Nanobody substitutions at the surface of YbeY

The surface this nanobody covers runs across several strands of its target and reaches a neighbouring helix and loop, mixing hydrophobic side chains with polar and charged ones. The target is the endoribonuclease YbeY from Buchnera aphidicola subsp. Schizaphis graminum. Every structure and every change in binding described here is computed by a model, not measured.

Target sequence: MKKKNNIILTIQKNCKNTKNIPKKYIFEKWIKKVLYKKKNVNLINIRIVDEREMKNINLKYRGKNKSTNILSFKFDLFINKNQTLLGDLVLCKKIIEKESLKYQKTLESRWAHMIIHGTLHLLGYDHKNKKEKKIMEKIENKIMLFLNYEKPYFMKSS

Starting nanobody: QVQLQESGGGLVQPGGSLRLSCAASGFTFEFSPMYWVRQAPEKGLEWVSTITPVLGVTYYKDSVKGRFTVSRDNAKNTLYLQMNSLKPEDAAQYYCATLQGPNNSITYRGQGTQVTVSS

This is the structural model for those sequences.
């Protein structure tokens, strides 16, 4: 079995306190589970920021003058015949940490969910309507369970 | 309408340097990935470099890594390519490019600028 890494991950940290940010190989583990069917090498960039920078990015690129937990910028672009640039994820460390406490999830579980959620957006999944939301939440639950985390969403039978 | 205008090409000796510029208008430059591609005579387009819009992450064709540096100035809507240690195989028409439209489905590029490397 080839243990080829099918992702190239770049992580930028621009926050005052970098304590408790998952190591790069952990981000890779989570992303690989989302991308396990992709054949090309996938390029993803992650920037971990404080609330001020997140607010500035959200205002500049989304027109919203507030911070948020994650922003996804989908590119889905061939770099060469074997490499695809999926896009960029911007994550606010402080908000992720606050949400871990708010939702009573472990910090690792909250990071995992945000990365999986963001990576699905880079693949073109969205949650703009009820149907899309249900599909995306089902995939997120499945991947989180596979990684031995609690489901982030409770799904009703339909 | 999207407009891209390359400049800064010219004739240099092997080992020389050039800095290319690409002036952009008609789209939200700061949202857009930007590319340098090149085409030598009787050859197809060859990807050279990419820079991402939000995070400024750069990617290079292996043969130019360490010699070329792509950068962008979002305030001036300008893309740059610093080319050092130029080799004869780098001689080509150089184009900047971007993608627009739904799912980045539409490719725009400029008219190019010629780089000639001769001893």
């Amino acid at each position: 079995m080839k243990k080829k890494n099918n992702i190239i991950l770049t992580i930028q940290k621009n926050c005052k306190n970098t304590k408790n940010i998952p190591k790069k190989y952990i981000f890779e583990k989570w992303i690989k589970k989302v991308l396990y069917k992709k054949k090309n090498v996938n390029l993803i960039n992650i920037r971990i920021v404080d609330e001020r920078e997140m607010k500035n990015i959200n205002l500049k690129y989304r027109g919203k003058n507030k911070s948020t937990n994650i922003l996804s910028f989908k590119f889905d672009l061939f770099i060469n015949k074997n490499q695809t640039l999926l896009g960029d994820l911007v994550l606010c460390k402080k908000i992720i940490e606050k949400e871990s406490l708010k939702y009573q999830k472990t910090l690792e579980s909250r990071w995992a969910h945000m990365i999986i959620h963001g990576t699905l957006h880079l693949l073109g999944y969205d949650h703009k309507n009820k149907k899309e939301k249900k599909i995306m939440e089902k995939i997120e639950n499945k991947i989180m369970l596979f990684l031995n985390y609690e489901k982030p969403y409770f799904m009703k039978s339909s | 309408q999207v407009q891209l205008q390359e400049s800064g090409g010219g004739l240099v000796q092997p080992g020389g340097s050039l800095r290319l510029s690409c002036a952009a208008s008609g789209f939200t430059f700061e949202f857009s990935p930007m590319y340098w591609v090149r085409q030598a005579p009787e050859k197809g387009l060859e990807w050279v470099s990419t820079i991402t819009p939000v995070l400024g992450v750069t990617y290079y064709k292996d043969s130019v890594k360490g010699r070329f540096t792509v950068s962008r100035d979002n305030a001036k809507n300008t893309l740059y390519l610093q080319m050092n240690s130029l080799k004869p195989e780098d001689a080509a028409q150089y184009y900047c490019a971007t993608l627009q439209g739904p799912n980045n489905s539409i490719t725009y590029r400029g008219q190019g600028t010629q780089v000639t490397v001769s001893s």

Numbering is sequential along each chain and follows no antibody scheme. Of the nanobody's three binding loops, CDR1 starts against target Lys60, Tyr61 and Leu77, CDR2 spreads over the strands, and CDR3 reaches target Phe75 and Leu77. Each design is made from the best design so far, which is initially the starting nanobody.

What does Val54→His in the binder's CDR2 do?

Result: Predicted affinity falls sharply. Valine rests against target Tyr61 and Phe73, and histidine keeps both while adding Phe75, so the contacts alone do not explain the loss. One possibility is that its polar ring is costly to bury among these aromatic side chains. Valine stays.

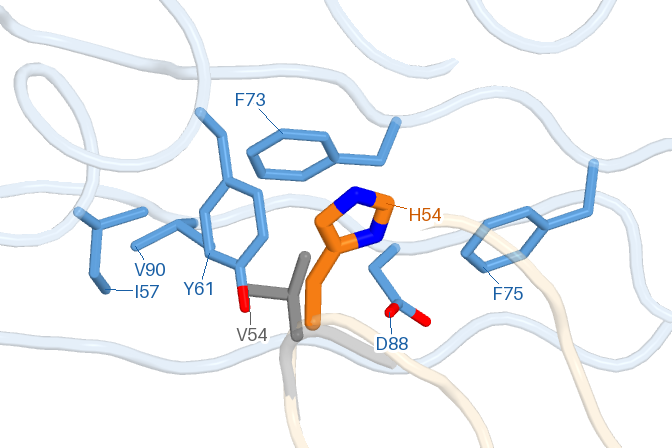
Val54→His, with the old side chain in gray, the new one in orange, and target residues including Tyr61, Phe73 and Phe75 in blue. Dashes in these pictures mark polar contacts in a single prediction; the discussion ignores those that don't recur across predictions.

How does Asn104→Trp in CDR3 fare?

Result: The design ranks about the same and is not kept. Asparagine hydrogen-bonds to the backbone of target Phe75 and touches Leu77, whereas tryptophan lies against Phe78, Asn80 and Lys81. The new packing may roughly repay what is given up.

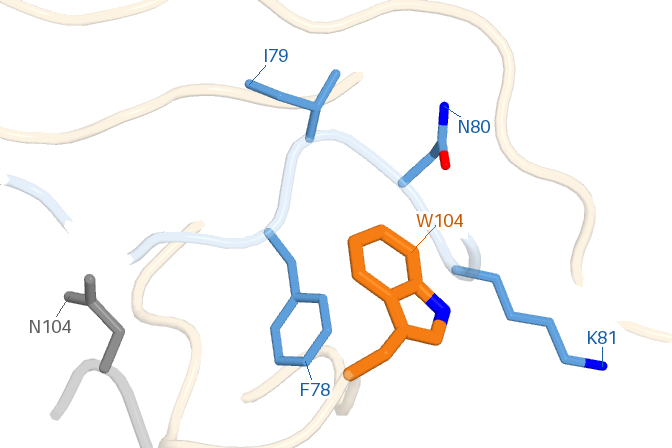
Asn104→Trp near target Phe78, Asn80 and Lys81, with the old binder laid onto the new pose.

What about Asn103→Glu, one position earlier?

Result: Predicted affinity hardly moves. Asparagine has no steady contact with the target, and glutamate brings a negative charge close to target Asp76. Any repulsion seems to be tolerated, perhaps because this position lies at the fringe of the interface. Asparagine is retained.

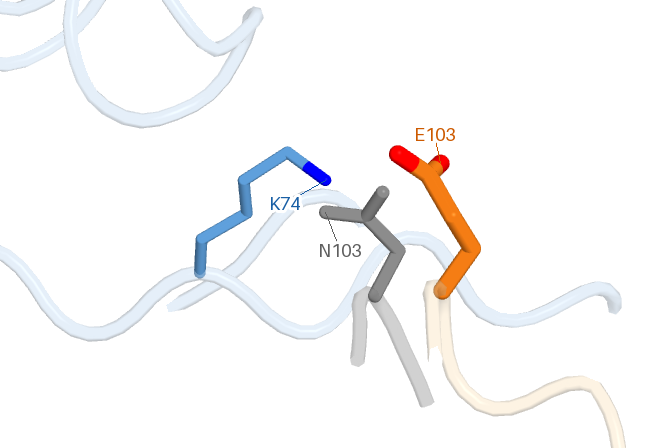
Asn103→Glu, shown with target Lys74.

What happens with Val57→Lys in CDR2?

Result: This is a predicted loss. The binder's valine sits against target Asn45, and lysine keeps that contact while reaching Thr10 and hydrogen-bonding to it. Binder Asn104 also loses touch with target Leu77. The new bond may not cover the cost of confining a long, charged side chain against the strands, and the substitution is dropped.

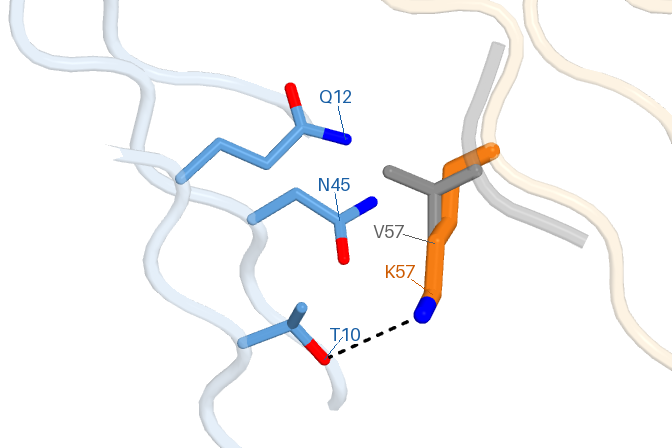
Val57→Lys beside target Thr10, Gln12 and Asn45.

Where does Asn103→Gly leave the design?

Result: It comes out level in the prediction. Glycine only grazes target Phe78, and the neighbouring binder Asn104 shifts its packing from target Leu77 to Phe78. As with glutamate, the side chain at 103 appears to matter little, and the starting design stands.

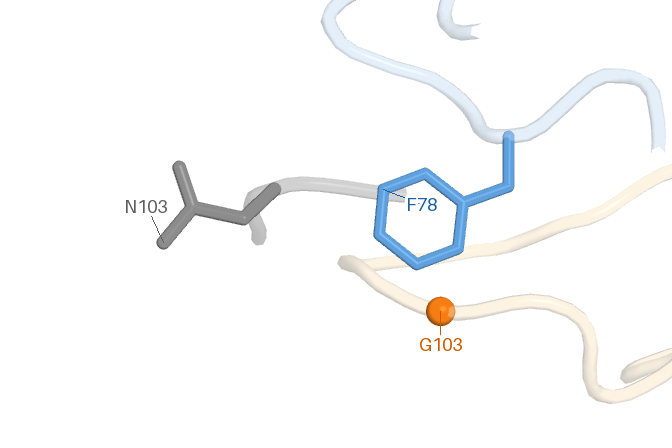
Asn103→Gly near target Phe78, with the old binder superimposed on the new pose.

What do Phe31→Ile in CDR1 and Asn104→Gly in CDR3 do together?

Result: The pair ranks worse and is set aside. Isoleucine meets target Tyr61 as phenylalanine does, while glycine gives up the hydrogen bond to the target Phe75 backbone and most of the contact with Leu77. A looser CDR3 or a poorer fit of the branched isoleucine could be responsible, but this design cannot separate them.

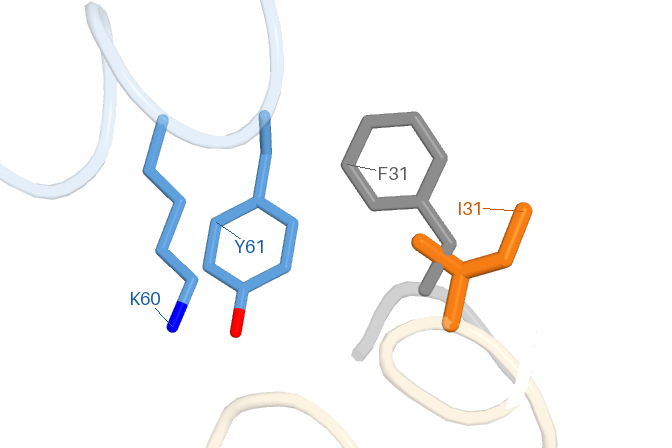
Phe31→Ile beside target Lys60 and Tyr61.

How does Phe31→Leu compare with the best design so far?

Result: Predicted binding is essentially unchanged. Leucine takes over the contact with target Tyr61, and no other contacts change. This suggests that the contact does not require an aromatic ring on the binder, although phenylalanine remains in place.

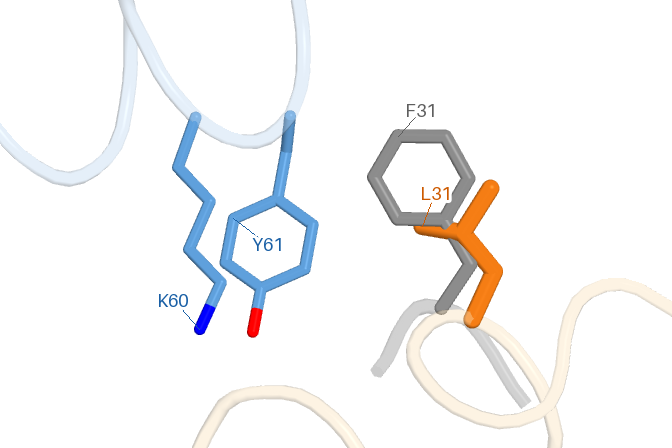
Phe31→Leu with target Lys60 and Tyr61.

What follows from combining Glu30→Val in CDR1 with Tyr59→Phe in CDR2?

Result: The design is less likely to bind, by the model. Glu30 lies against target Lys60 and makes a backbone hydrogen bond with Tyr61, but valine only brushes them. Phenylalanine keeps tyrosine's contacts with target Leu43 and Leu85, loses Ile79, and touches Asn45 without the hydroxyl needed to bond to it. Either substitution could account for the loss, and neither is kept.

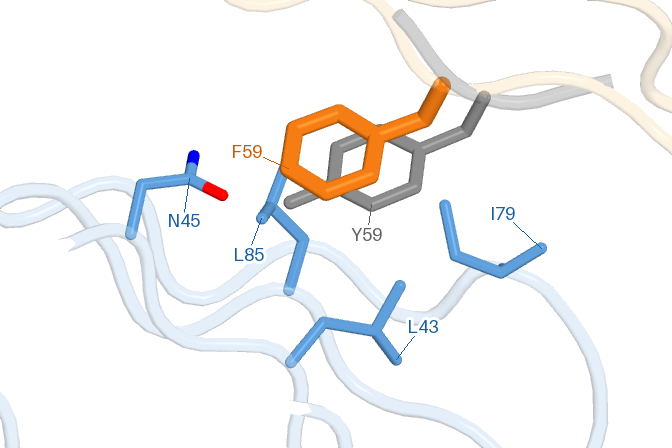
Tyr59→Phe among target Leu43, Asn45, Ile79 and Leu85.

What is the effect of Glu30→Gln with Val54→Asp?

Result: The predicted loss is large, and both are discarded. The model cannot place this binder reliably, so there are no new contacts to interpret. Putting a carboxylate where valine meets target Tyr61 and Phe73 is a plausible cause, in line with the histidine result, but Glu30→Gln may contribute.

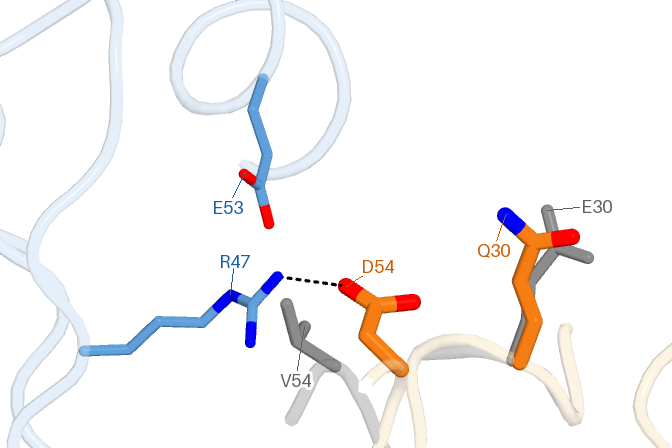
Val54→Asp and Glu30→Gln with target Arg47 and Glu53, the old binder laid onto the new pose.

How does the prediction respond to Val54→Tyr?

Result: The ranking stays about where it was. Tyrosine keeps valine's contacts with target Tyr61 and Phe73 and extends to the target's helix residue Ile57. Binder Glu30 gains a salt bridge to target Lys60, while binder Pro33 and Asn104 lose target Leu77. There seems to be room for a large ring here, but tyrosine brings no net benefit and is not adopted.

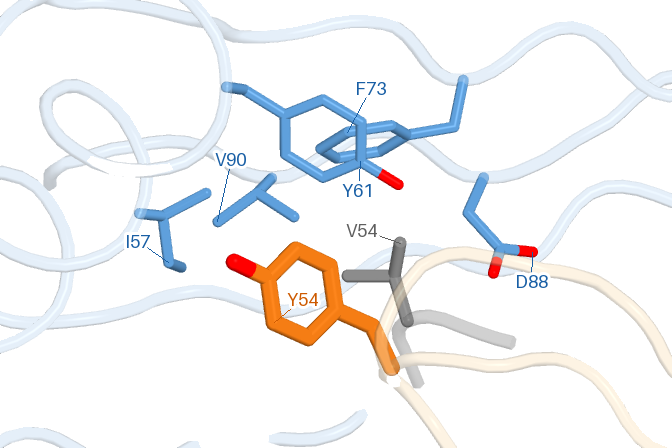
Val54→Tyr among target Ile57, Tyr61, Phe73, Asp88 and Val90.

What does Thr50→Phe in CDR2 change?

Result: There is no clear predicted gain or loss. Threonine touches target Ile79, and phenylalanine spreads over Leu77 and Leu85 as well. The salt bridge from binder Glu30 to target Lys60 appears again. These contacts do not explain why the design fails to advance, and threonine stays.

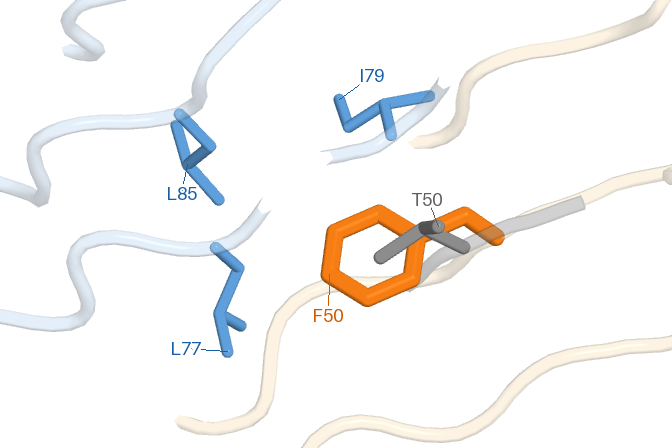
Thr50→Phe against target Leu77, Ile79 and Leu85.

And Thr52→Leu, in the same loop?

Result: The design ranks alongside the best design so far, which is still the starting nanobody. Both side chains contact target Phe75 and Leu85, with some contacts exchanged elsewhere. Leucine reaches no new partner, which may be why its extra hydrophobic bulk adds nothing.

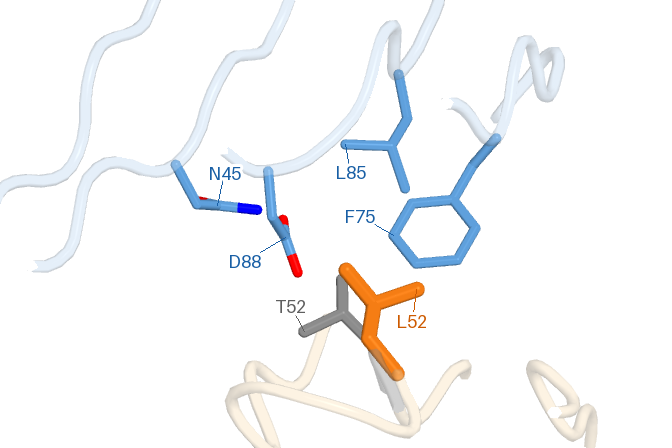
Thr52→Leu near target Asn45, Phe75, Leu85 and Asp88.

How do Pro33→Leu in CDR1 and Val57→Ile in CDR2 fare together?

Result: Predicted affinity rises, and both are carried forward in the new best design so far. Leucine keeps proline's contact with target Leu77 and adds Phe75, while isoleucine sits on target Asn45 as valine does. Binder Glu30 forms its salt bridge to target Lys60, and binder Asn104 gains a hydrogen bond to the target Lys74 backbone while leaving Leu77. Fuller hydrophobic packing is a reasonable explanation, though neither substitution can be credited alone.

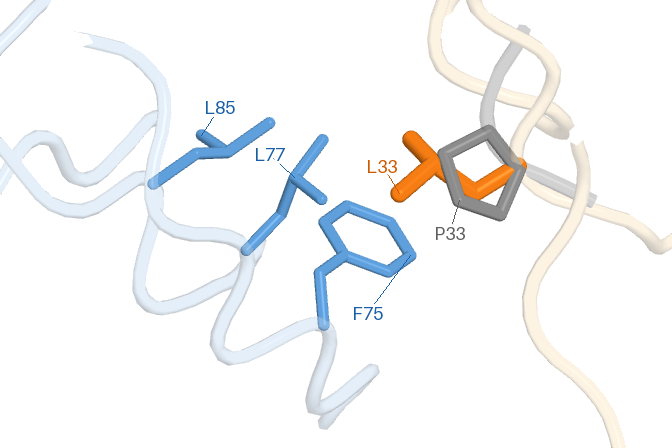
Pro33→Leu beside target Phe75, Leu77 and Leu85.

What happens when Leu55→Ile is added in CDR2?

Result: The design comes out ahead in the prediction and becomes the best design so far. Leucine contacts target Arg47 and Asp88, and isoleucine meets these along with Asn45 and Val90. Binder Tyr59 also regains target Ile79, while binder Val54 loses target Tyr61. Since leucine and isoleucine are the same size, the gain probably comes from shape, with branching nearer the backbone suiting the strand surface.

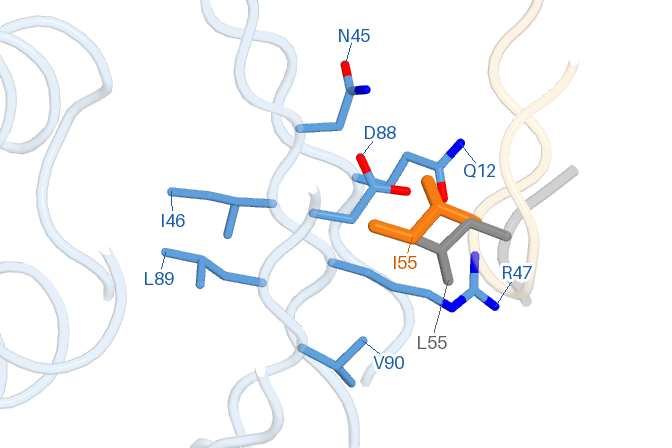
Leu55→Ile among target Gln12, Asn45, Arg47, Asp88 and Val90.

What does Val54→Phe do in this setting?

Result: It gives a predicted gain and joins the best design so far. Valine at this stage touches target Ile57 and Phe73, and phenylalanine also reaches Arg47, Asp88 and Val90, spanning helix and strands. A ring without polar groups may fill this space without the burial cost of histidine or tyrosine. Those were tried in the starting nanobody, however, so the comparison is imperfect.

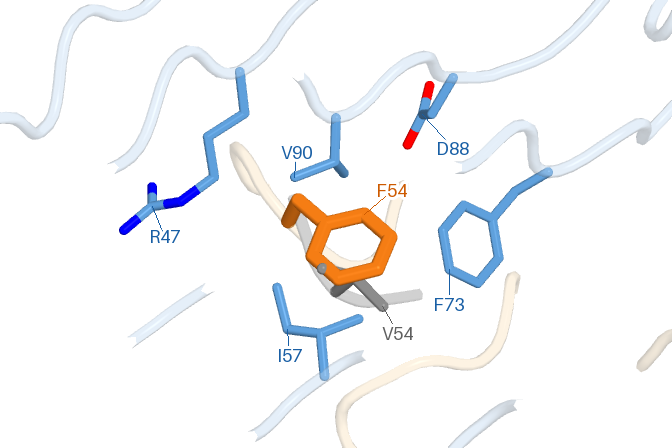
Val54→Phe among target Arg47, Ile57, Phe73, Asp88 and Val90.

How does Ile55→Arg turn out?

Result: The design falls far behind in the prediction. With Phe54 beside it, the binder's Ile55 now rests against target Gln12. Arginine instead puts a positive charge close to target Arg47, and repulsion is the likely problem. The salt bridge to target Lys60 also disappears, as do binder Leu33's contacts with target Leu77 and Leu85. Isoleucine is retained.

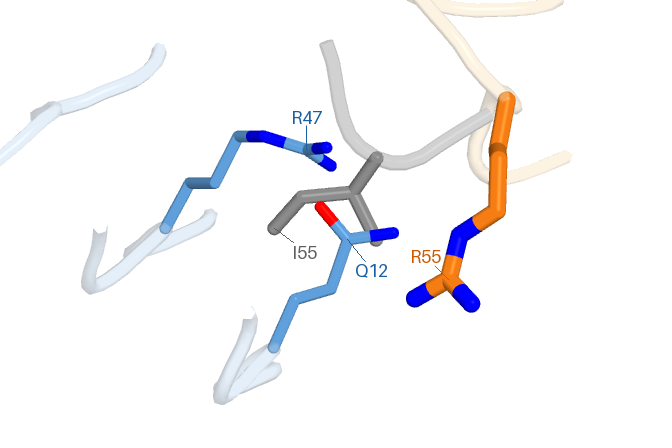
Ile55→Arg near target Gln12 and Arg47, with the old binder superimposed on the new pose.

What comes of pairing Glu30→Gln in CDR1 with Pro53→Asn in CDR2?

Result: Predicted affinity falls, and neither is kept. Neutral glutamine cannot form the salt bridge and makes only glancing contact with target Lys60. Asparagine still meets target Phe75, but binder Phe54 loses target Arg47 and Val90, and binder Ile55 loses target Gln12. Proline's rigidity may help position these neighbours, though its role cannot be separated from that of the lost charge.

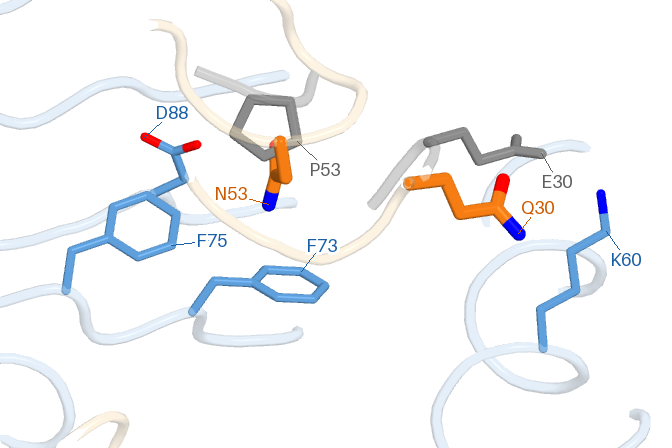
Pro53→Asn and Glu30→Gln with target Lys60, Phe73, Phe75 and Asp88.

The best design overall carries Pro33→Leu, Val54→Phe, Leu55→Ile and Val57→Ile. It ranks far better than the starting nanobody, and its interface is predicted with confidence.

Final nanobody: QVQLQESGGGLVQPGGSLRLSCAASGFTFEFSLMYWVRQAPEKGLEWVSTITPFIGITYYKDSVKGRFTVSRDNAKNTLYLQMNSLKPEDAAQYYCATLQGPNNSITYRGQGTQVTVSS

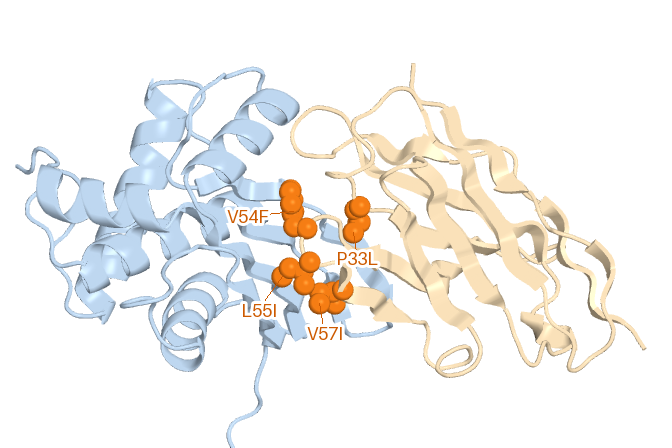
The whole final complex, with the target in pale blue, the binder in pale orange and the side chains that differ from the start as orange spheres.

What does this target want from a binder?

The predictions favor a closely fitted, largely hydrophobic CDR2. At its centre is a nonpolar ring at binder position 54, lying among target Arg47, Ile57, Phe73, Asp88 and Val90. Beside it they favor uncharged, branched side chains, with isoleucine at 55 against target Gln12 and isoleucine at 57 against target Thr10 and Asn45. The latter is supported only together with leucine at 33 in CDR1, which covers target Phe75, Leu77 and Leu85.

Around this core, the favored design keeps binder Glu30 paired with target Lys60, binder Pro53 against target Phe75, and hydrogen bonds from binder Tyr59 to target Asn45 and from binder Asn104 to the target backbone. The case for these is less direct, because the predicted losses on replacing them all come from paired substitutions, and tryptophan is tolerated at 104.

The predictions argue against histidine and probably aspartate at 54, arginine at 55 and lysine at 57. Extra bulk at 50 or 52, leucine at 31 and the substitutions tried at 103 make little difference, so added contact or hydrophobicity alone is not enough to raise predicted affinity.